Recognition of CheD by a small helical binder

A surface made mostly of loops poses a mixed chemical problem. Its exposed backbone groups must trade water for other hydrogen-bond partners when they are covered, while the nonpolar side chains between them call for a matching shape. The target here, the probable chemoreceptor glutamine deamidase CheD from Burkholderiales, presents such a surface to a 68-residue minibinder. All structures and outcomes below are computed from a structural model and, though plausible, have not been checked by experiment.

Target sequence: MPSPERPAPPGTASLPGRPHGKAHAHAGQHLFLMPGQWYFGHQPSQIRTLLGSCVAVTLWHPGRRVGGMCHFLLPQRHNAPAPGCVNEYDGRYGNEAVAMLVHELEKLKLRPGEFIAHLYGGADTMPDQAGVKLNVGERNIEMGWQLIDRHGFQLDGVDVGDHIPRTVTLAMDTGQVEVRRGRRH

Starting binder sequence: PTEIERDFEKYKDNPAFSAMHQMVKLVKGDGYSDEKFQQLAKKFKEEFKNLSKKQKKIAKKIIKEVFD

This is the structural model for those sequences.
Amino acid sequence: MPSPERPAPPGTASLPGRPHGKAHAHAGQHLFLMPGQWYFGHQPSQIRTLLGSCVAVTLWHPGRRVGGMCHFLLPQRHNAPAPGCVNEYDGRYGNEAVAMLVHELEKLKLRPGEFIAHLYGGADTMPDQAGVKLNVGERNIEMGWQLIDRHGFQLDGVDVGDHIPRTVTLAMDTGQVEVRRGRRH
Amino acid sequence: PTEIERDFEKYKDNPAFSAMHQMVKLVKGDGYSDEKFQQLAKKFKEEFKNLSKKQKKIAKKIIKEVFD
């Protein structure tokens, strides 16, 4: 039998995904996305994430039974990579995370307009005070809306804003999304 | 060093800038915690009113560059 002690090199199929990139999943896994991670495919049985001010976009293709989710922290960055340089994209930024999901679906020769999309998260703790505008949740929601509209996804579900966390679960057999508002279970 | 990093060093003893610097480190680092981020955002908003007019302008510029 092969030795079980052998460390795997980075990027092998047996390793978890990158901290701010595509998560790795195996068949039937309950995949949990950390902030900045995303997944697209069909391997896990479900994809789950926990949202505060961060936003998740879910995508589902009912005919091909393929889809995914991203969990982004900020809408964008000023020093973003050139358009199309997807290997340099960072899932912490909404515009880049969704672009990577689109890149994945296009590799399957599908188009964004064939996907059902949902938008979740973007809670904020306090209103602005003293003339300063620091509304990260609101900015993330706005970016998520713009990306769904710009790409022509079929928006079907929205639960955003307020001051409470959300747990979002995408079922990878049906494409149904469950949202629980409040503390994680 | 970037202009933002120079501003954080210049105002490192200022509570608003210290909170904002920690927020930037959280979003650019490896261990994002929404609870910690929200605590820091609250601290920043509370301390913002104590900034000079010049400091408020600098803080708003950083917010726009990093969080907007």

The binder's second helix and the loop after it meet target Arg92 and Leu74. Its third helix runs from target Ser53 along the stretch from Thr125 to Val136, and its fourth reaches target His78. Each trial alters the working design, meaning the best so far, and is judged against it.

The first trial makes two changes in the fourth helix, Lys60→Leu and Phe67→Ile. The lysine hydrogen-bonds to the backbone of target Gly131, and the phenylalanine rests on target Leu134 and Val136. The pair is predicted to impair binding severely and is dropped. No reliable bound arrangement emerges, so the lost polar group, the lost ring or both could be responsible.

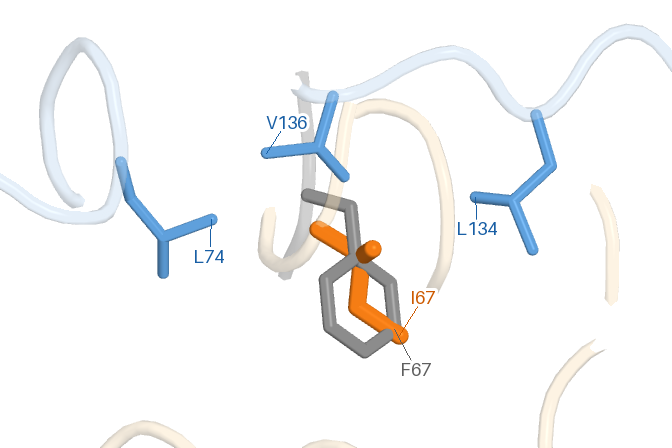
Phe67→Ile, with the old side chain in gray, the new one in orange and target Leu74, Leu134 and Val136 in blue. The close-ups each come from a single predicted structure, whose polar contacts are dashed; the text counts only contacts that most of the models share.

The second trial combines Asp34→Glu with Glu65→Arg. Asp34, in the third helix, touches target Gly52 and hydrogen-bonds to the backbone and side chain of Ser53. Glu65, in the fourth, lies against target His78 and bonds to it through its own backbone. The result is a predicted gain, and both changes enter the working design. Glu34 keeps the hydrogen bonds and adds packing against Ser53, although binder Tyr32 loses its bond to that serine. Arg65 touches His78 without the backbone bond. Glutamate's extra methylene may seat the carboxylate more comfortably, but the two changes cannot be credited separately.

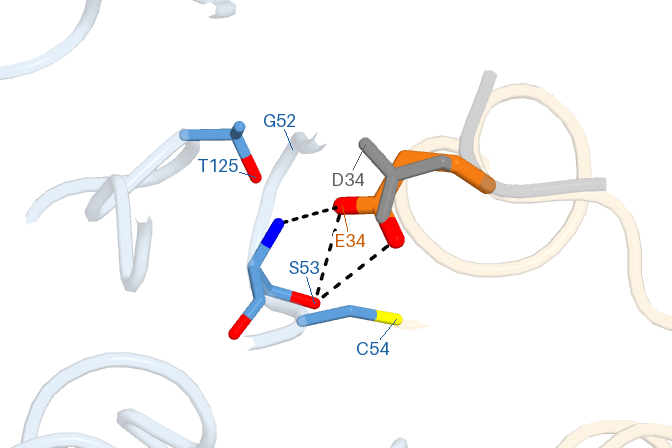
Asp34→Glu beside target Gly52, Ser53, Cys54 and Thr125.

In the third trial, Glu34→Pro replaces the side chain now lying against target Gly52 and bonded to Ser53. A large loss is predicted, and glutamate stays. The variant cannot be placed on the target with confidence. Proline has no side-chain group to accept hydrogen bonds and also constrains the backbone, either of which could explain the result.

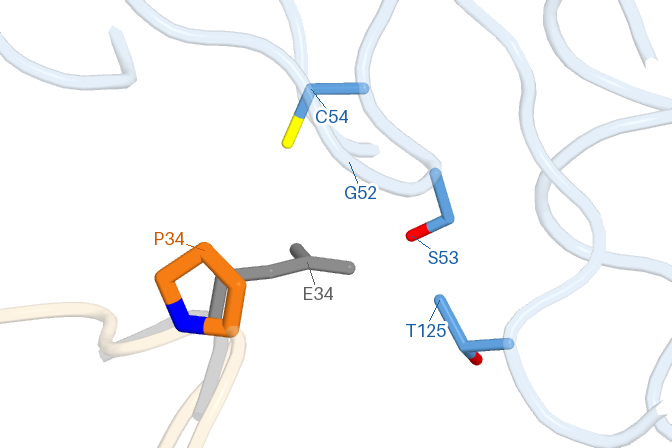
Glu34→Pro beside target Gly52, Ser53, Cys54 and Thr125.

The fourth trial, Phe48→Leu, alters a third-helix residue that contacts target Ala130 and Val132. It is predicted to improve binding and is carried forward. Leucine touches Gln129 and Val132, and binder Lys56 and Lys60 now also meet Val132. Lys60 bonds to the target Gly131 backbone again, as it did at the start, while binder Lys45 loses its bond to the target Leu134 backbone. The smaller side chain perhaps lets this target loop settle closer to the fourth helix.

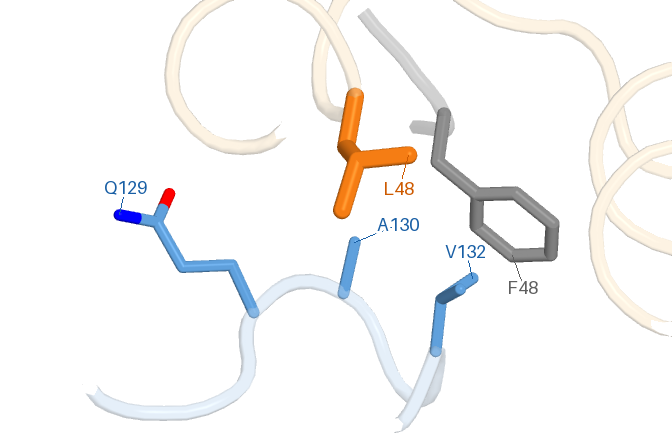
Phe48→Leu with target Gln129, Ala130 and Val132.

The fifth trial pairs Glu34→Leu with Val66→Tyr. The glutamate hydrogen-bonds to target Ser53, whereas the valine, in the fourth helix, only grazes target Leu74. Together they bring a large predicted loss, and neither is kept. The model finds no dependable complex. Leucine cannot replace the carboxylate's hydrogen bonds, though the bulk of tyrosine may also contribute.

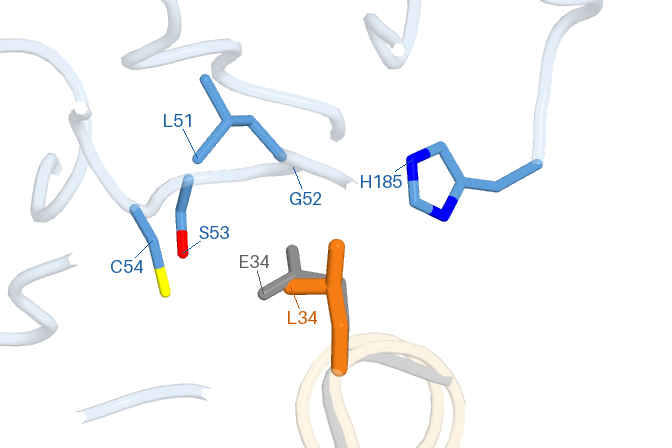
Glu34→Leu, overlaid on the earlier design's pose, near target Leu51, Gly52, Ser53 and Cys54.

The sixth trial is Lys28→Tyr, at a second-helix position whose backbone hydrogen-bonds to target Arg92. This is predicted to impair binding greatly, so lysine remains. The variant's placement is uncertain, and the earlier contact does not explain the loss, since tyrosine offers the same backbone groups.

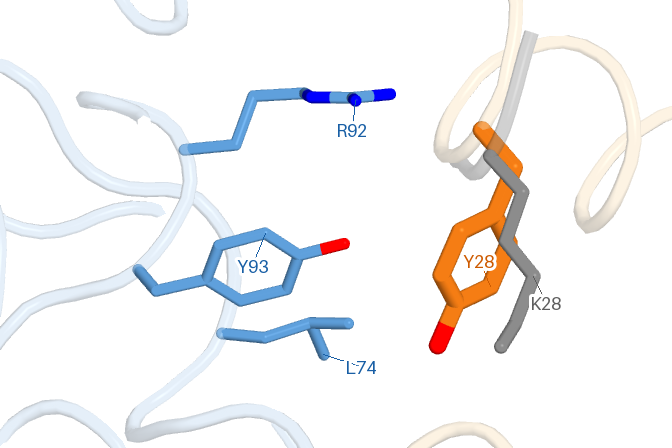
Lys28→Tyr near target Leu74, Arg92 and Tyr93.

In the seventh trial, Phe44→Val changes a third-helix residue lying against target Val132. The predicted loss is large, and the change is set aside. Valine touches target Leu134 instead of Val132, and binder Leu48 loses contact with target Gln129. A short, branched side chain probably cannot fill the space beside this loop as the ring does, and valine is also less suited to a helix.

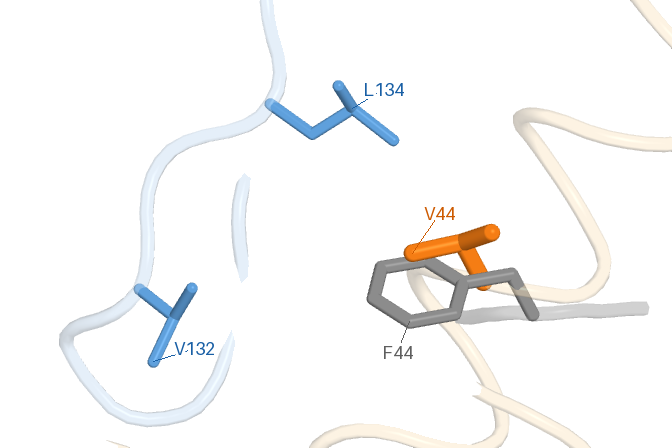
Phe44→Val with target Val132 and Leu134.

The eighth trial joins Tyr32→Met to Phe67→Trp. Tyr32 reaches from a binder loop to target Pro35, Cys54 and Leu73, while Phe67 covers target Leu74, Leu134 and Val136. Binding is predicted to be strongly impaired, and the working design stands. With no trustworthy structure, the cause is open: flexible methionine may be a poor substitute for a flat ring, or tryptophan may be too large for its patch.

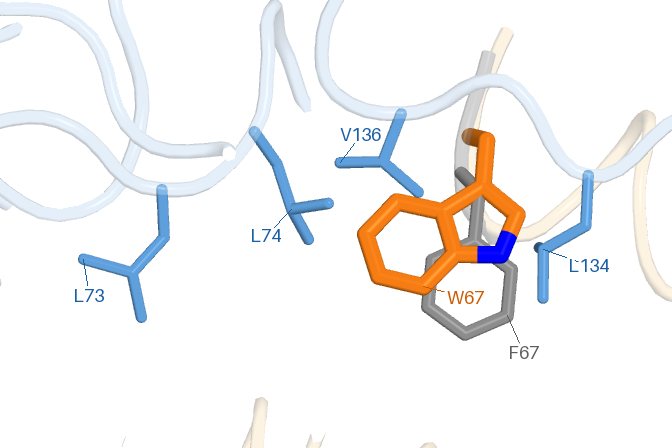
Phe67→Trp, overlaid on the earlier design's pose, among target Leu73, Leu74, Leu134 and Val136.

The ninth trial makes Val27→Tyr and Lys45→Arg. Val27, in the second helix, touches target Leu74 and bonds through its backbone to Arg92. Lys45, in the third, forms a salt bridge with target Asp128, bonds to the Met126 backbone and lies along Met126, Gln129 and Leu134. A large predicted loss follows, and both are discarded. No convincing complex is obtained. Tyrosine may crowd Leu74, and arginine, although still positive, presents its hydrogen-bond donors in a different geometry.

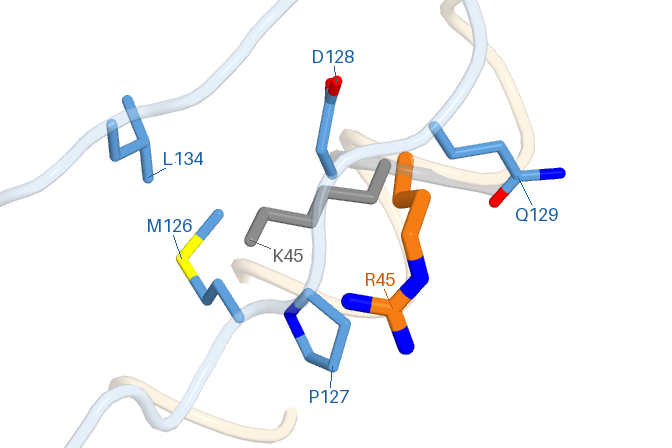
Lys45→Arg with target Met126, Pro127, Asp128, Gln129 and Leu134.

The tenth trial changes neighbors in the third helix, Phe37→Val and Gln38→Met. The ring contacts target Val136, and the glutamine touches and hydrogen-bonds to target Thr125. The combination is predicted to impair binding severely and is not retained. Its bound position is unresolved. Shrinking a nonpolar contact and removing an amide are both plausible costs.

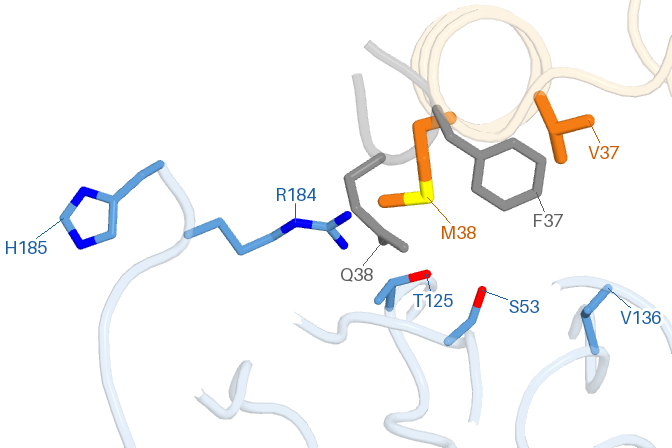
Phe37→Val and Gln38→Met near target Ser53, Thr125 and Val136.

The eleventh trial introduces Glu34→Asn and Lys56→Arg. Glu34 engages target Gly52 and Ser53, and Lys56, in the fourth helix, leans on target Val132. The outcome is a large predicted loss, leaving the working design as it is. Arg56 still touches Val132 and binder Lys45 regains its bond to the target Leu134 backbone, but Asn34 retains only the Gly52 contact. The missing Ser53 bonds are the likelier cause. Since the similarly sized aspartate makes them, the carboxylate seems to matter more than length.

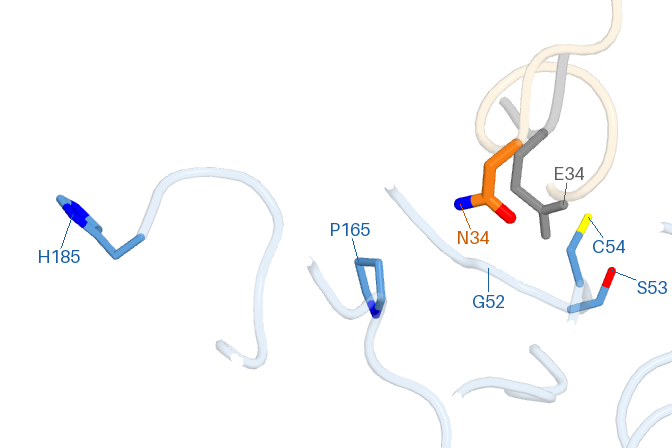
Glu34→Asn near target Gly52, Ser53 and Cys54.

The twelfth trial combines Thr2→Ser with Ala41→Asn. Thr2, in the opening loop, has no persistent contact with the target, and Ala41, in the third helix, just brushes target Leu134. The predicted gain is large, and both changes are adopted. Ser2 likewise makes no lasting contact, whereas Asn41 settles against target Met126. Binder Lys45 exchanges its packing against Leu134 for a hydrogen bond to that residue's backbone, and binder Gln38 no longer packs against target Thr125. Asparagine's greater reach is a plausible explanation, though neither change is tested alone.

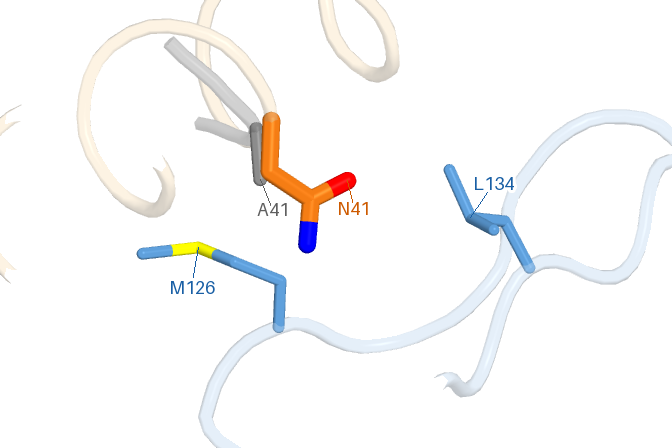
Ala41→Asn with target Met126 and Leu134.

The thirteenth trial pairs Lys28→Ala with Phe44→Leu. The backbone of Lys28 bonds to target Arg92, and Phe44 now spans target Val132 and Leu134. The pair is predicted to impair binding greatly and is dropped. The model cannot settle on a complex. Both positions have already proved sensitive to single changes, so either could account for the loss.

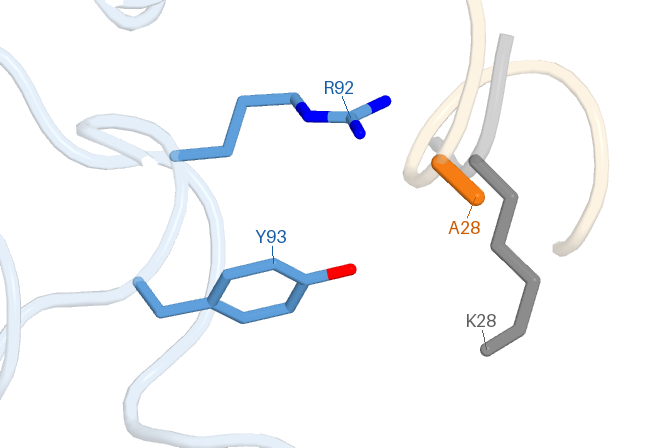
Lys28→Ala, overlaid on the earlier design's pose, beside target Arg92 and Tyr93.

In the fourteenth trial, Phe44→Ile accompanies Leu48→Phe. Both existing residues touch target Val132, with Phe44 also on Leu134 and Leu48 on Gln129. A large loss is predicted, and neither change survives. There is no dependable structure to inspect, but the variant undoes an earlier predicted gain at position 48 and gives position 44 a branched side chain resembling valine, so both may contribute.

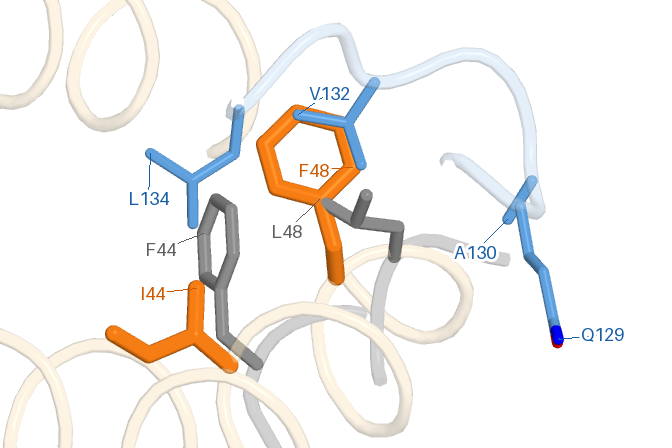
Phe44→Ile and Leu48→Phe with target Gln129, Ala130, Val132 and Leu134.

The fifteenth trial, Phe67→Tyr, adds a hydroxyl to the ring that lies on target Leu74, Leu134 and Val136. It is predicted to impair binding severely, and phenylalanine is kept. The variant has no well-defined placement. A hydroxyl buried among aliphatic side chains would give up water without gaining a partner, which may be the cost here. The paired isoleucine and tryptophan trials are also consistent with a patch selective for shape and polarity.

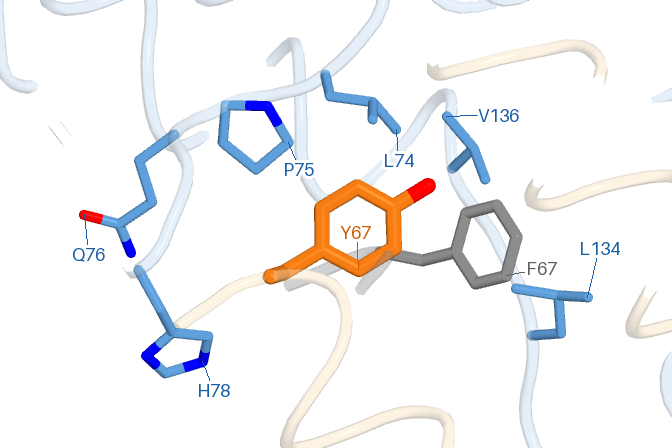
Phe67→Tyr, overlaid on the earlier design's pose, near target Leu74, Gln76, Leu134 and Val136.

The sixteenth trial makes Arg65→Tyr and Val66→Asp. The arginine rests against target His78, and the valine has only marginal contact with target Leu74. The result is a large predicted loss, and both are rejected. Tyr65 keeps the His78 contact and adds a hydrogen bond from its backbone, while Asp66 still skims Leu74, so the contacts give no clear explanation. A charge beside leucine, or aspartate's low helix propensity, may be responsible.

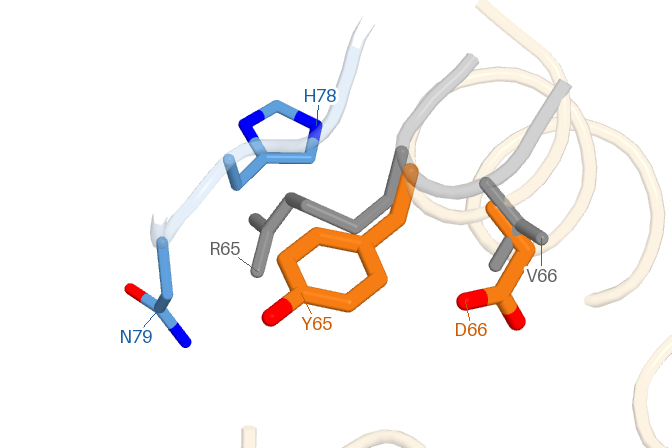
Arg65→Tyr and Val66→Asp near target His78 and Asn79.

The best design overall is the one from the twelfth trial. It carries Thr2→Ser, Asp34→Glu, Ala41→Asn, Phe48→Leu and Glu65→Arg, and shows a large predicted gain over the start, with a confidently modelled interface.

Final binder sequence: PSEIERDFEKYKDNPAFSAMHQMVKLVKGDGYSEEKFQQLNKKFKEELKNLSKKQKKIAKKIIKRVFD

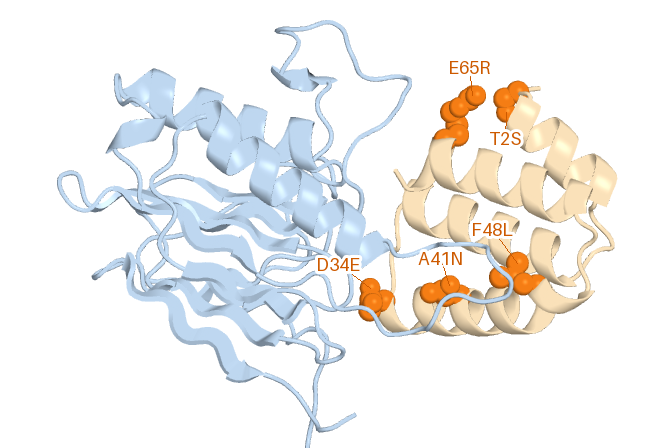
The whole final complex, with the target in pale blue, the binder in pale orange and side chains that differ from the start as orange spheres.

The predictions favor a binder with a closely fitted nonpolar center and polar anchors around it. The center has phenylalanine at position 44 against target Val132 and Leu134, phenylalanine at 67 against target Leu74, Leu134 and Val136, and the smaller leucine at 48. A carboxylate at 34, glutamate in the best design, anchors target Ser53, while binder Asn41 and Lys45 engage the target loop around Met126 and Asp128. Binder Val27, Tyr32 and Phe37 add packing, the backbone of binder residues 27 to 29 holds target Arg92, and binder Asp68 pairs with target Arg139, although the separate worth of these contacts is untested.

Single changes argue against proline at 34, valine at 44 and tyrosine at 28 or 67. Paired changes suggest, less firmly, avoiding other neutral residues at 34, aliphatic replacements for the rings at 32, 37, 44 and 67, a larger ring at 67, and a bulky or acidic side chain at 66.